A leucine in the last helix of the target, a HEPN domain-containing protein from Methanobrevibacter, lies at the heart of this binding site. Small and nonpolar residues form a strip beside it, bordered by charged and polar ones. A 94-residue minibinder lays its first helix along that strip, with support from its second helix, the following loop and the start of its third helix.

The target sequence is: MEDIEEYEMGLPNGVGEAMLAHAIEKFDVKLEHSEFGPKLVGSYDELAKAKQFLADAIAERLKELEG

The starting binder sequence is: HSPEWEREEQELIQFLIQDVADLILEKIMEAIKKGKLPPLSGERLTLSEVREKYGDPIEEARSEVKERYGELKQETFNEIMEGAVERLVEELNQ

The two are predicted to dock like this:
């Protein structure tokens, strides 16, 4: 069977549109919206890459907010 | 800082808290697989028990996080690590 399981990852509201656009551009993941906010959907491996990319971007944003 | 920046900061910190809690759990599961820790028992654990029982995976995760995000203020780094262990306790007790 060649079907790829799709996984989901919820996103914090503090993740801006530009950050999400970069993640979608770089990885094979889709942005979906839910009652509980935006989420990314894709294969396990692509979501893992996207999660690491977002975590790095989030840490940089935190550095900016700290002053 | 505006109230909007404070909310954004807290939301981003919560994301990283969950990310680090996941990392600690991955390291716990790796240690179990290697036979260095016993399998998860389902027993409810206190924060102190988790820190004692899983001290090595927690410190391994701390080193990795510090290498990756050591540019953050020490206070923020400590908040993330402490929050991650608390989140881990909640997940283990589910």

All structures and binding outcomes here are computed, and none is measured. The central leucine is target L62. Each candidate makes one substitution in the template, meaning the best binder so far, and only a superior candidate replaces that template.

The first candidate carries L72R, in the binder loop, where leucine rests against target L62 and K63. The substitution is predicted to be harmful. The complex cannot be modelled reliably, so the loss of nonpolar cover for L62 is only a possible explanation.

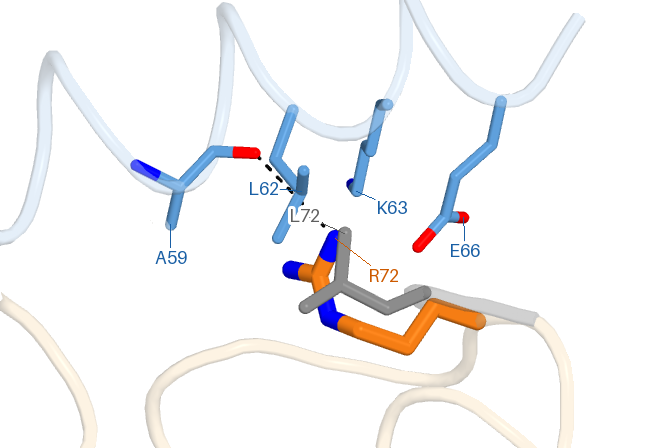
Binder L72R is shown near target A59, L62, K63 and E66, with the old side chain gray, the new one orange and target residues blue. These views use one predicted model apiece and draw its polar contacts as dashes; some don't hold up in repeat predictions, and the text doesn't count them.

R68K changes an arginine in the binder's second helix that hydrogen-bonds to target Q52. Predicted binding is reduced. Lysine keeps the positive charge but hardly reaches Q52, which suggests that the starting design benefits from arginine's longer reach.

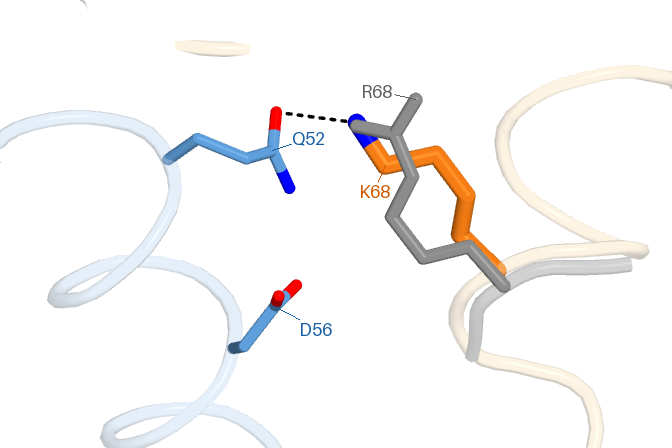
Binder R68K is shown with target Q52 and D56.

In the binder's first helix, F15 lies against target P12, A55 and I58, and F15M exchanges its ring for a flexible chain. This candidate is far inferior by the score. No dependable arrangement of the complex emerges, but a broad, rigid ring probably fills this part of the strip better than methionine can.

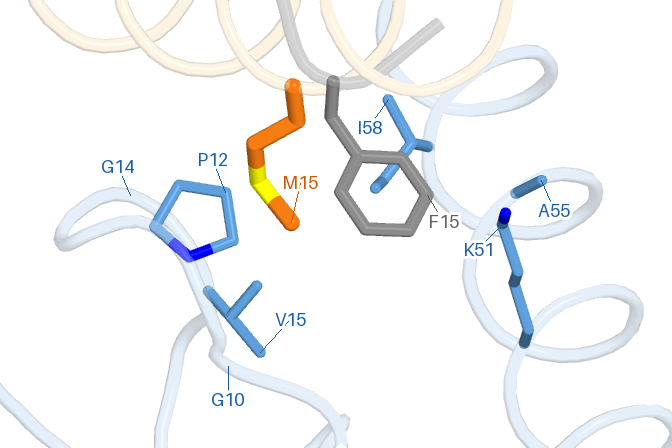
Binder F15M is shown among target residues including P12, A55 and I58.

Y69E replaces a second-helix tyrosine that covers target A55 and A59. Predicted binding is reduced. The glutamate still touches A59 but sits near target D56, so repulsion between the two acids may compound the loss of aromatic surface.

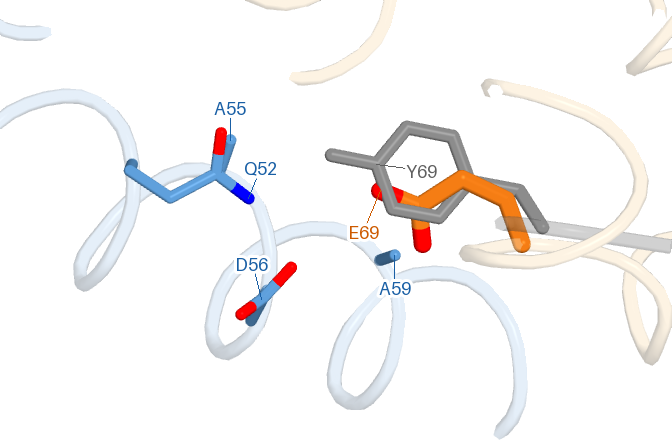
Binder Y69E is shown with target Q52, A55, D56 and A59.

E9M alters a first-helix glutamate that leans on target L62, close to the similarly charged target E66. The substitution is predicted to be helpful, and it enters the template. Methionine contacts both L62 and L65 of the target, while binder W5 gains a hydrogen bond to the L65 backbone. The likely benefit is twofold: a repulsion disappears, and two leucines receive a nonpolar partner.

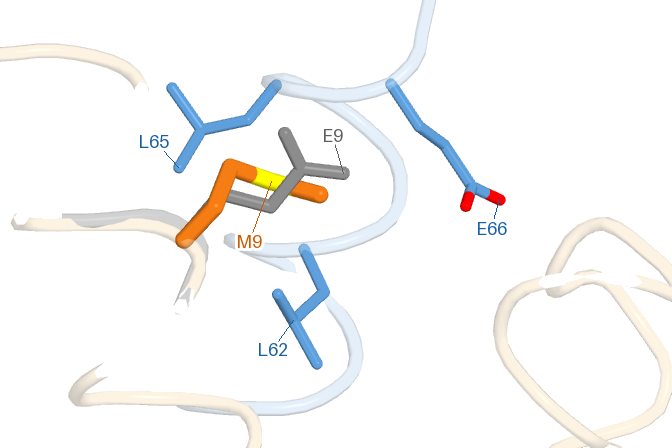
Binder E9M is shown with target L62, L65 and E66.

I80E puts an acid in the third helix, where isoleucine only grazes target L62. Predicted binding is greatly reduced, and the binder cannot be placed with confidence. So slight a contact does not explain the loss. The isoleucine may support the binder's own fold, or a charge may be costly in these nonpolar surroundings.

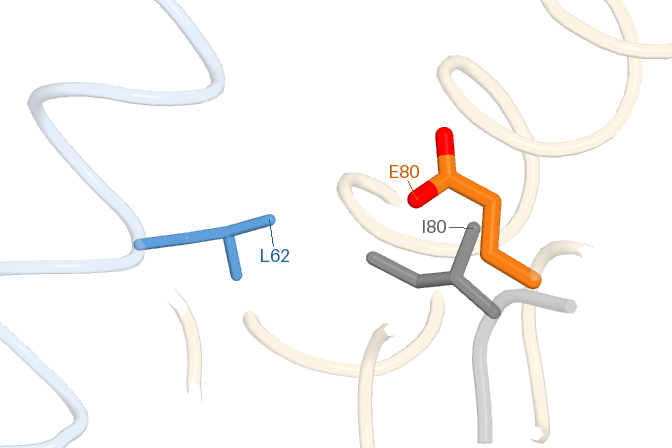
Binder I80E is shown with target L62.

Farther along the first helix, D19Y replaces an aspartate that touches target K51 and forms a salt bridge with it. Predicted binding is improved, and Y19 joins M9 in the template. The tyrosine spreads over target K51, Q52 and A55 and hydrogen-bonds to Q52. Elsewhere, binder Y69 gains a hydrogen bond to the backbone of target D56, and binder L12 leaves target G14. The wider contact apparently outweighs the lost salt bridge.

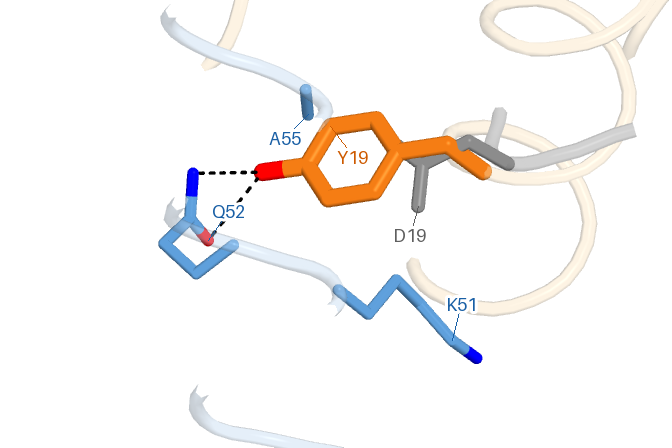
Binder D19Y is shown with target K51, Q52 and A55.

Y19R then swaps that tyrosine, with its hold on target K51, Q52 and A55, for arginine. The candidate is inferior by the score. Arginine retains the Q52 hydrogen bond and the A55 contact but no longer lies against K51. Binder D22 also loses its salt bridge to K51, and binder Y69 its bond to the target D56 backbone. A positive side chain is plausibly a poorer neighbor for K51 than a ring.

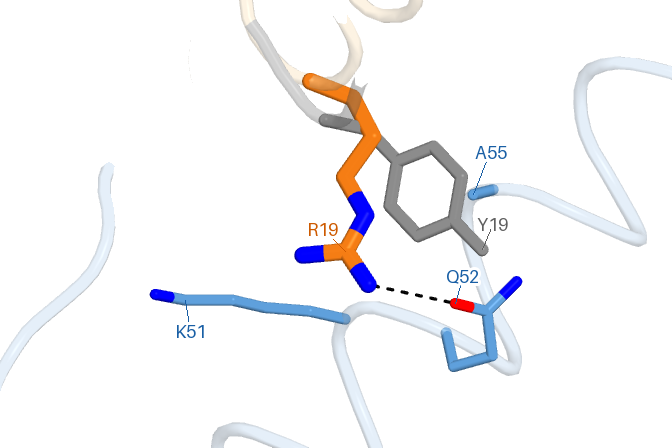
Binder Y19R is shown with target K51, Q52 and A55.

L72R returns on the template containing M9 and Y19, again removing the leucine beside target L62 and K63. This time it is predicted to be harmless, though it is not kept. Arginine finds no stable partner. Binder M9 and T76 gain contact with target E66, while binder L16, Y69 and E71 lose interactions with target A59, D56 and K63, respectively. The revised first helix may let the interface absorb a change that the starting design cannot.

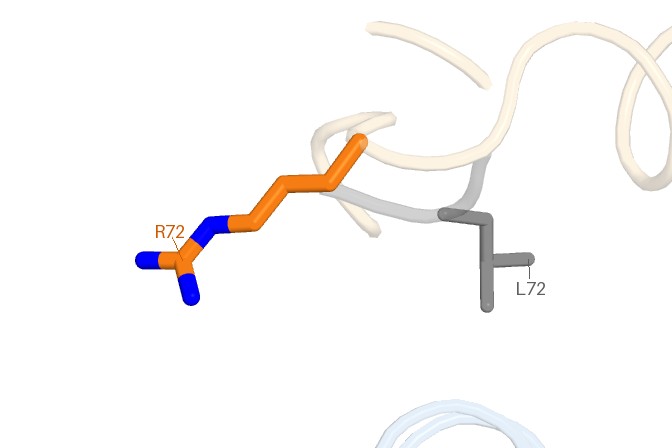
Binder L72R is shown with the old binder overlaid on the new pose and no target residue near enough to draw.

E71D shortens a loop glutamate that lies along target K63 and pairs with its charge. Predicted binding is essentially unchanged, so E71 stays. Aspartate preserves both the contact and the salt bridge, presumably because the flexible lysine can meet either acid.

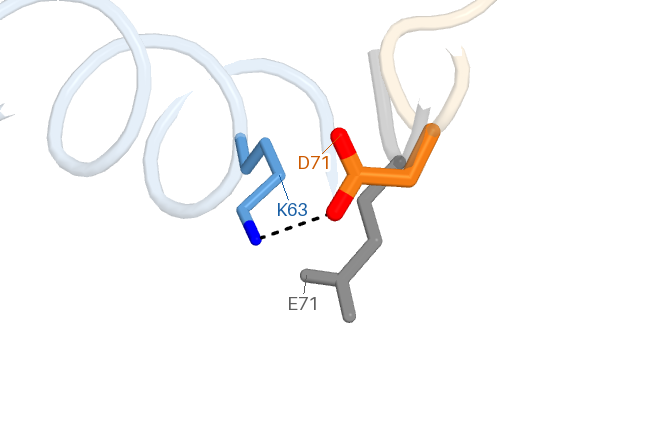
Binder E71D is shown with target K63.

L12F enlarges a first-helix leucine nestled against target I58, R61 and L62. The candidate is about level with the template by the score. The ring keeps those neighbors and adds target P12, G14, V15 and L65, while binder Y69 loses its bond to the target D56 backbone. More contact need not mean better predicted binding, perhaps because fitting a larger group has costs of its own.

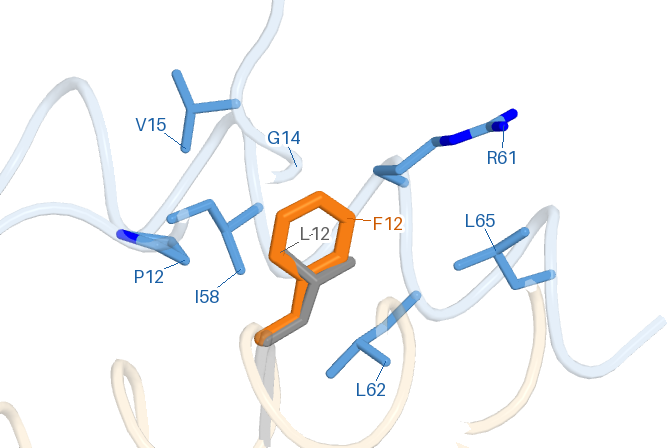
Binder L12F is shown with target P12, G14, V15, I58, R61, L62 and L65.

F15M is now made in the current template, where the phenylalanine meets target P12, L54, A55 and I58. It is predicted to be harmful, though less severely than before. Methionine keeps I58 but trades the other contacts for target G14 and V15, and the bond from binder Y69 to the target D56 backbone is lost. The ring seems better able to span the gap between the target's loop and helix.

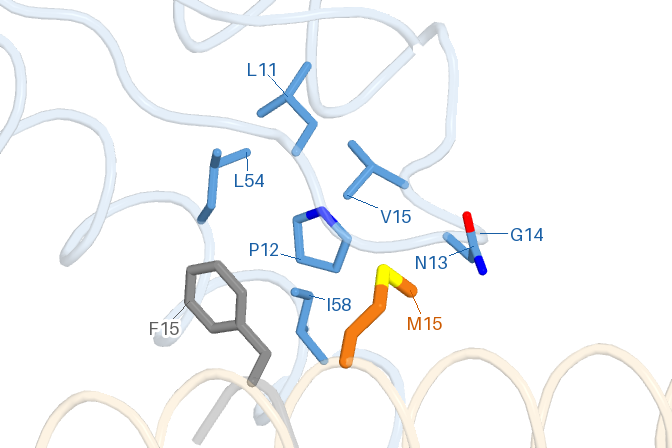
Binder F15M is shown among target residues including P12, G14, V15, L54 and I58.

K73S trims a loop lysine that rests on target E66, hydrogen-bonds to its backbone, and also bonds to it through the binder's own backbone. The substitution is predicted to be harmless. Serine keeps the bond made by the binder backbone and forms another with E66, although binder Y69 loses its bond to the target D56 backbone. An interaction made by the main chain probably depends little on the side chain.

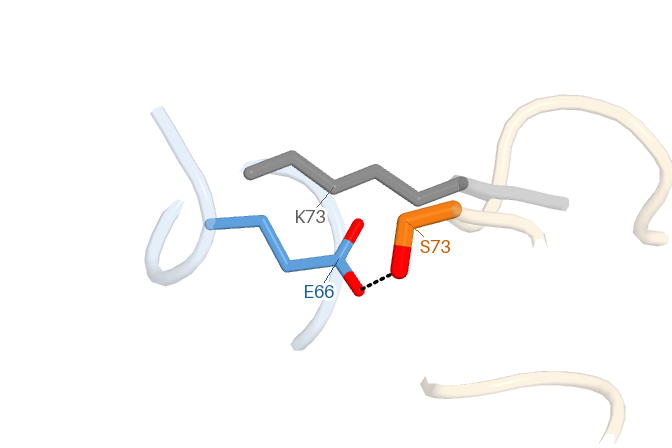
Binder K73S is shown with target E66.

E71W places a large aromatic group where the loop glutamate forms its salt bridge with target K63. Predicted binding is about the same. Tryptophan lies across target A59, E60 and K63, so the added surface may roughly repay the lost charge pair.

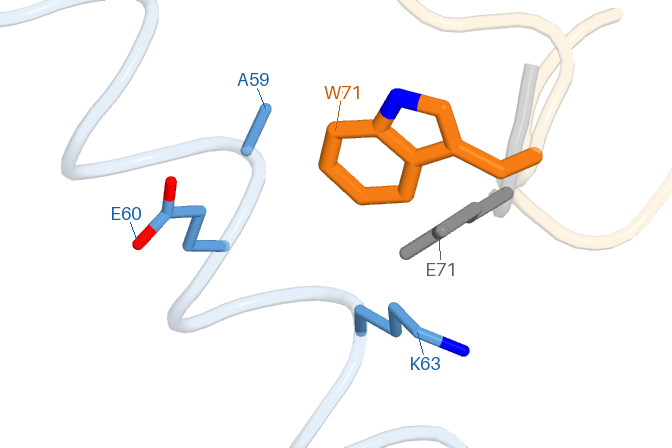
Binder E71W is shown with target A59, E60 and K63.

R68M removes the second-helix arginine, which in this template touches target Q52 and forms a salt bridge with target D56. The change is predicted to be harmless. Methionine only brushes Q52, much as lysine does in the inferior R68K candidate, so these contacts do not explain the difference. Possibly R68 matters less once binder Y19 also engages Q52.

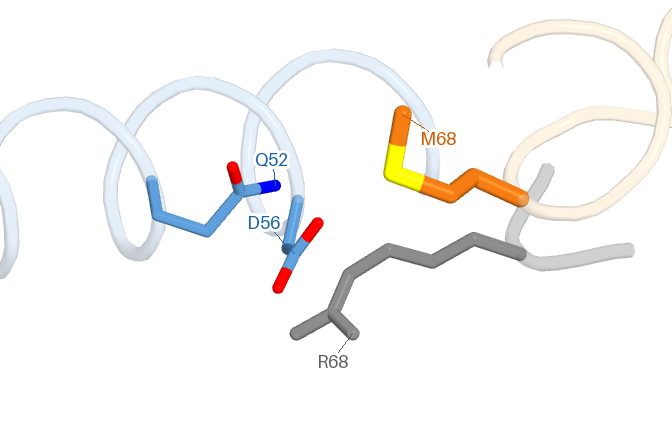
Binder R68M is shown with target Q52 and D56.

E11Y replaces a first-helix glutamate that hydrogen-bonds to the backbone of target G14. The candidate is neither superior nor inferior by the score. Tyrosine gives up the bond and settles against target N13 and G14, apparently an even trade at the edge of the site.

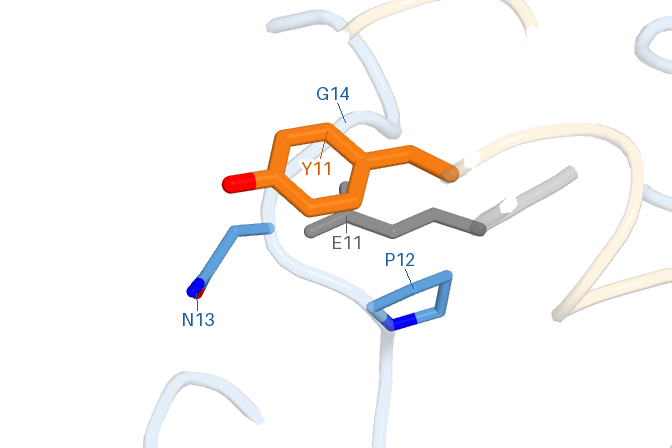
Binder E11Y is shown with target P12, N13 and G14.

L12K introduces a charge where the template's leucine meets target I58, R61 and L62. Predicted binding is improved, and K12 is carried forward. Lysine keeps those contacts, reaches target G14 and hydrogen-bonds to its backbone. Its hydrocarbon stem probably stands in for leucine, while its amino tip supplies a bond that neither a leucine nor a phenylalanine side chain can make.

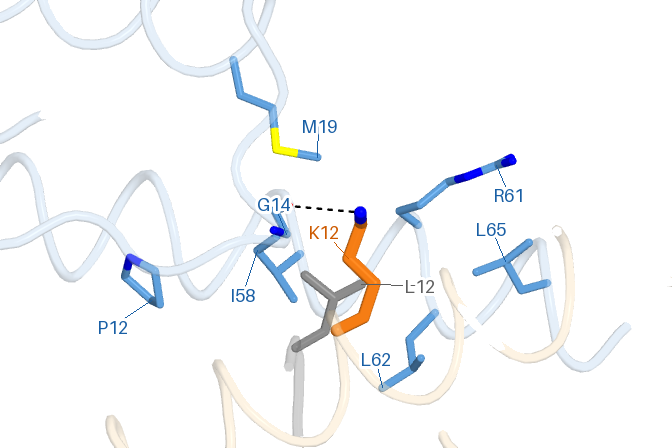
Binder L12K is shown among target residues including G14, I58, R61 and L62.

Y19F removes the hydroxyl from the tyrosine that covers target K51, Q52 and A55 and hydrogen-bonds to Q52. Predicted binding is effectively unchanged, and the template keeps Y19. Phenylalanine covers the same residues without the bond, which suggests that the ring accounts for most of the advantage over aspartate and arginine.

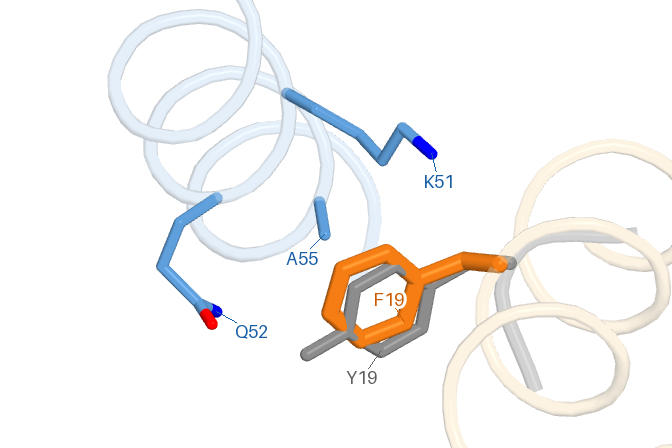
Binder Y19F is shown with target K51, Q52 and A55.

The best design overall combines E9M, L12K and D19Y. It is far superior to the start by the score, and its interface is predicted with confidence.

Its sequence is: HSPEWEREMQEKIQFLIQYVADLILEKIMEAIKKGKLPPLSGERLTLSEVREKYGDPIEEARSEVKERYGELKQETFNEIMEGAVERLVEELNQ

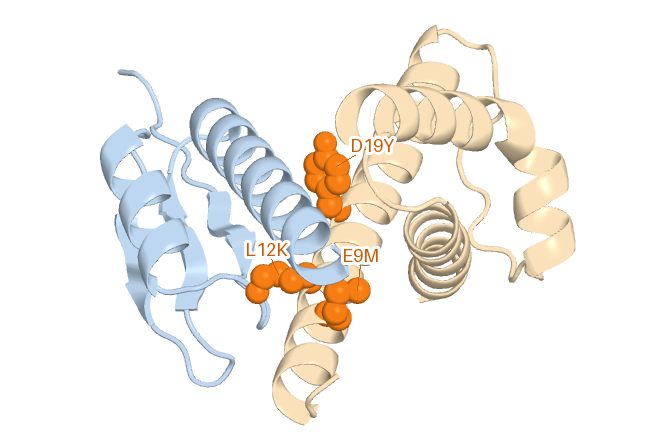
The whole final complex is shown with the target pale blue, the binder pale orange and the side chains from E9M, L12K and D19Y as orange spheres.

Against this target, the predictions favor a binder whose first helix covers the nonpolar strip from target A55 through I58 and L62 to L65. On the binder, that means a nonpolar side chain such as methionine at position 9, phenylalanine at 15 and an aromatic ring at 19, with I13 and L16 in contact between them, though these two are untested. Position 12 does best with lysine, which can lie along the strip and still donate a hydrogen bond to the target's loop.

Beyond that helix, the predictions favor keeping binder Y69 and I80. Binder positions 11, 71 and 73 accept the alternatives tried, while R68 and L72 tolerate replacement only in the improved template and are safer retained. The things to avoid are acids at binder positions 9 and 69, near target E66 and D56, an acid in place of binder I80, and the loss of the aromatic ring at binder position 15 or 19.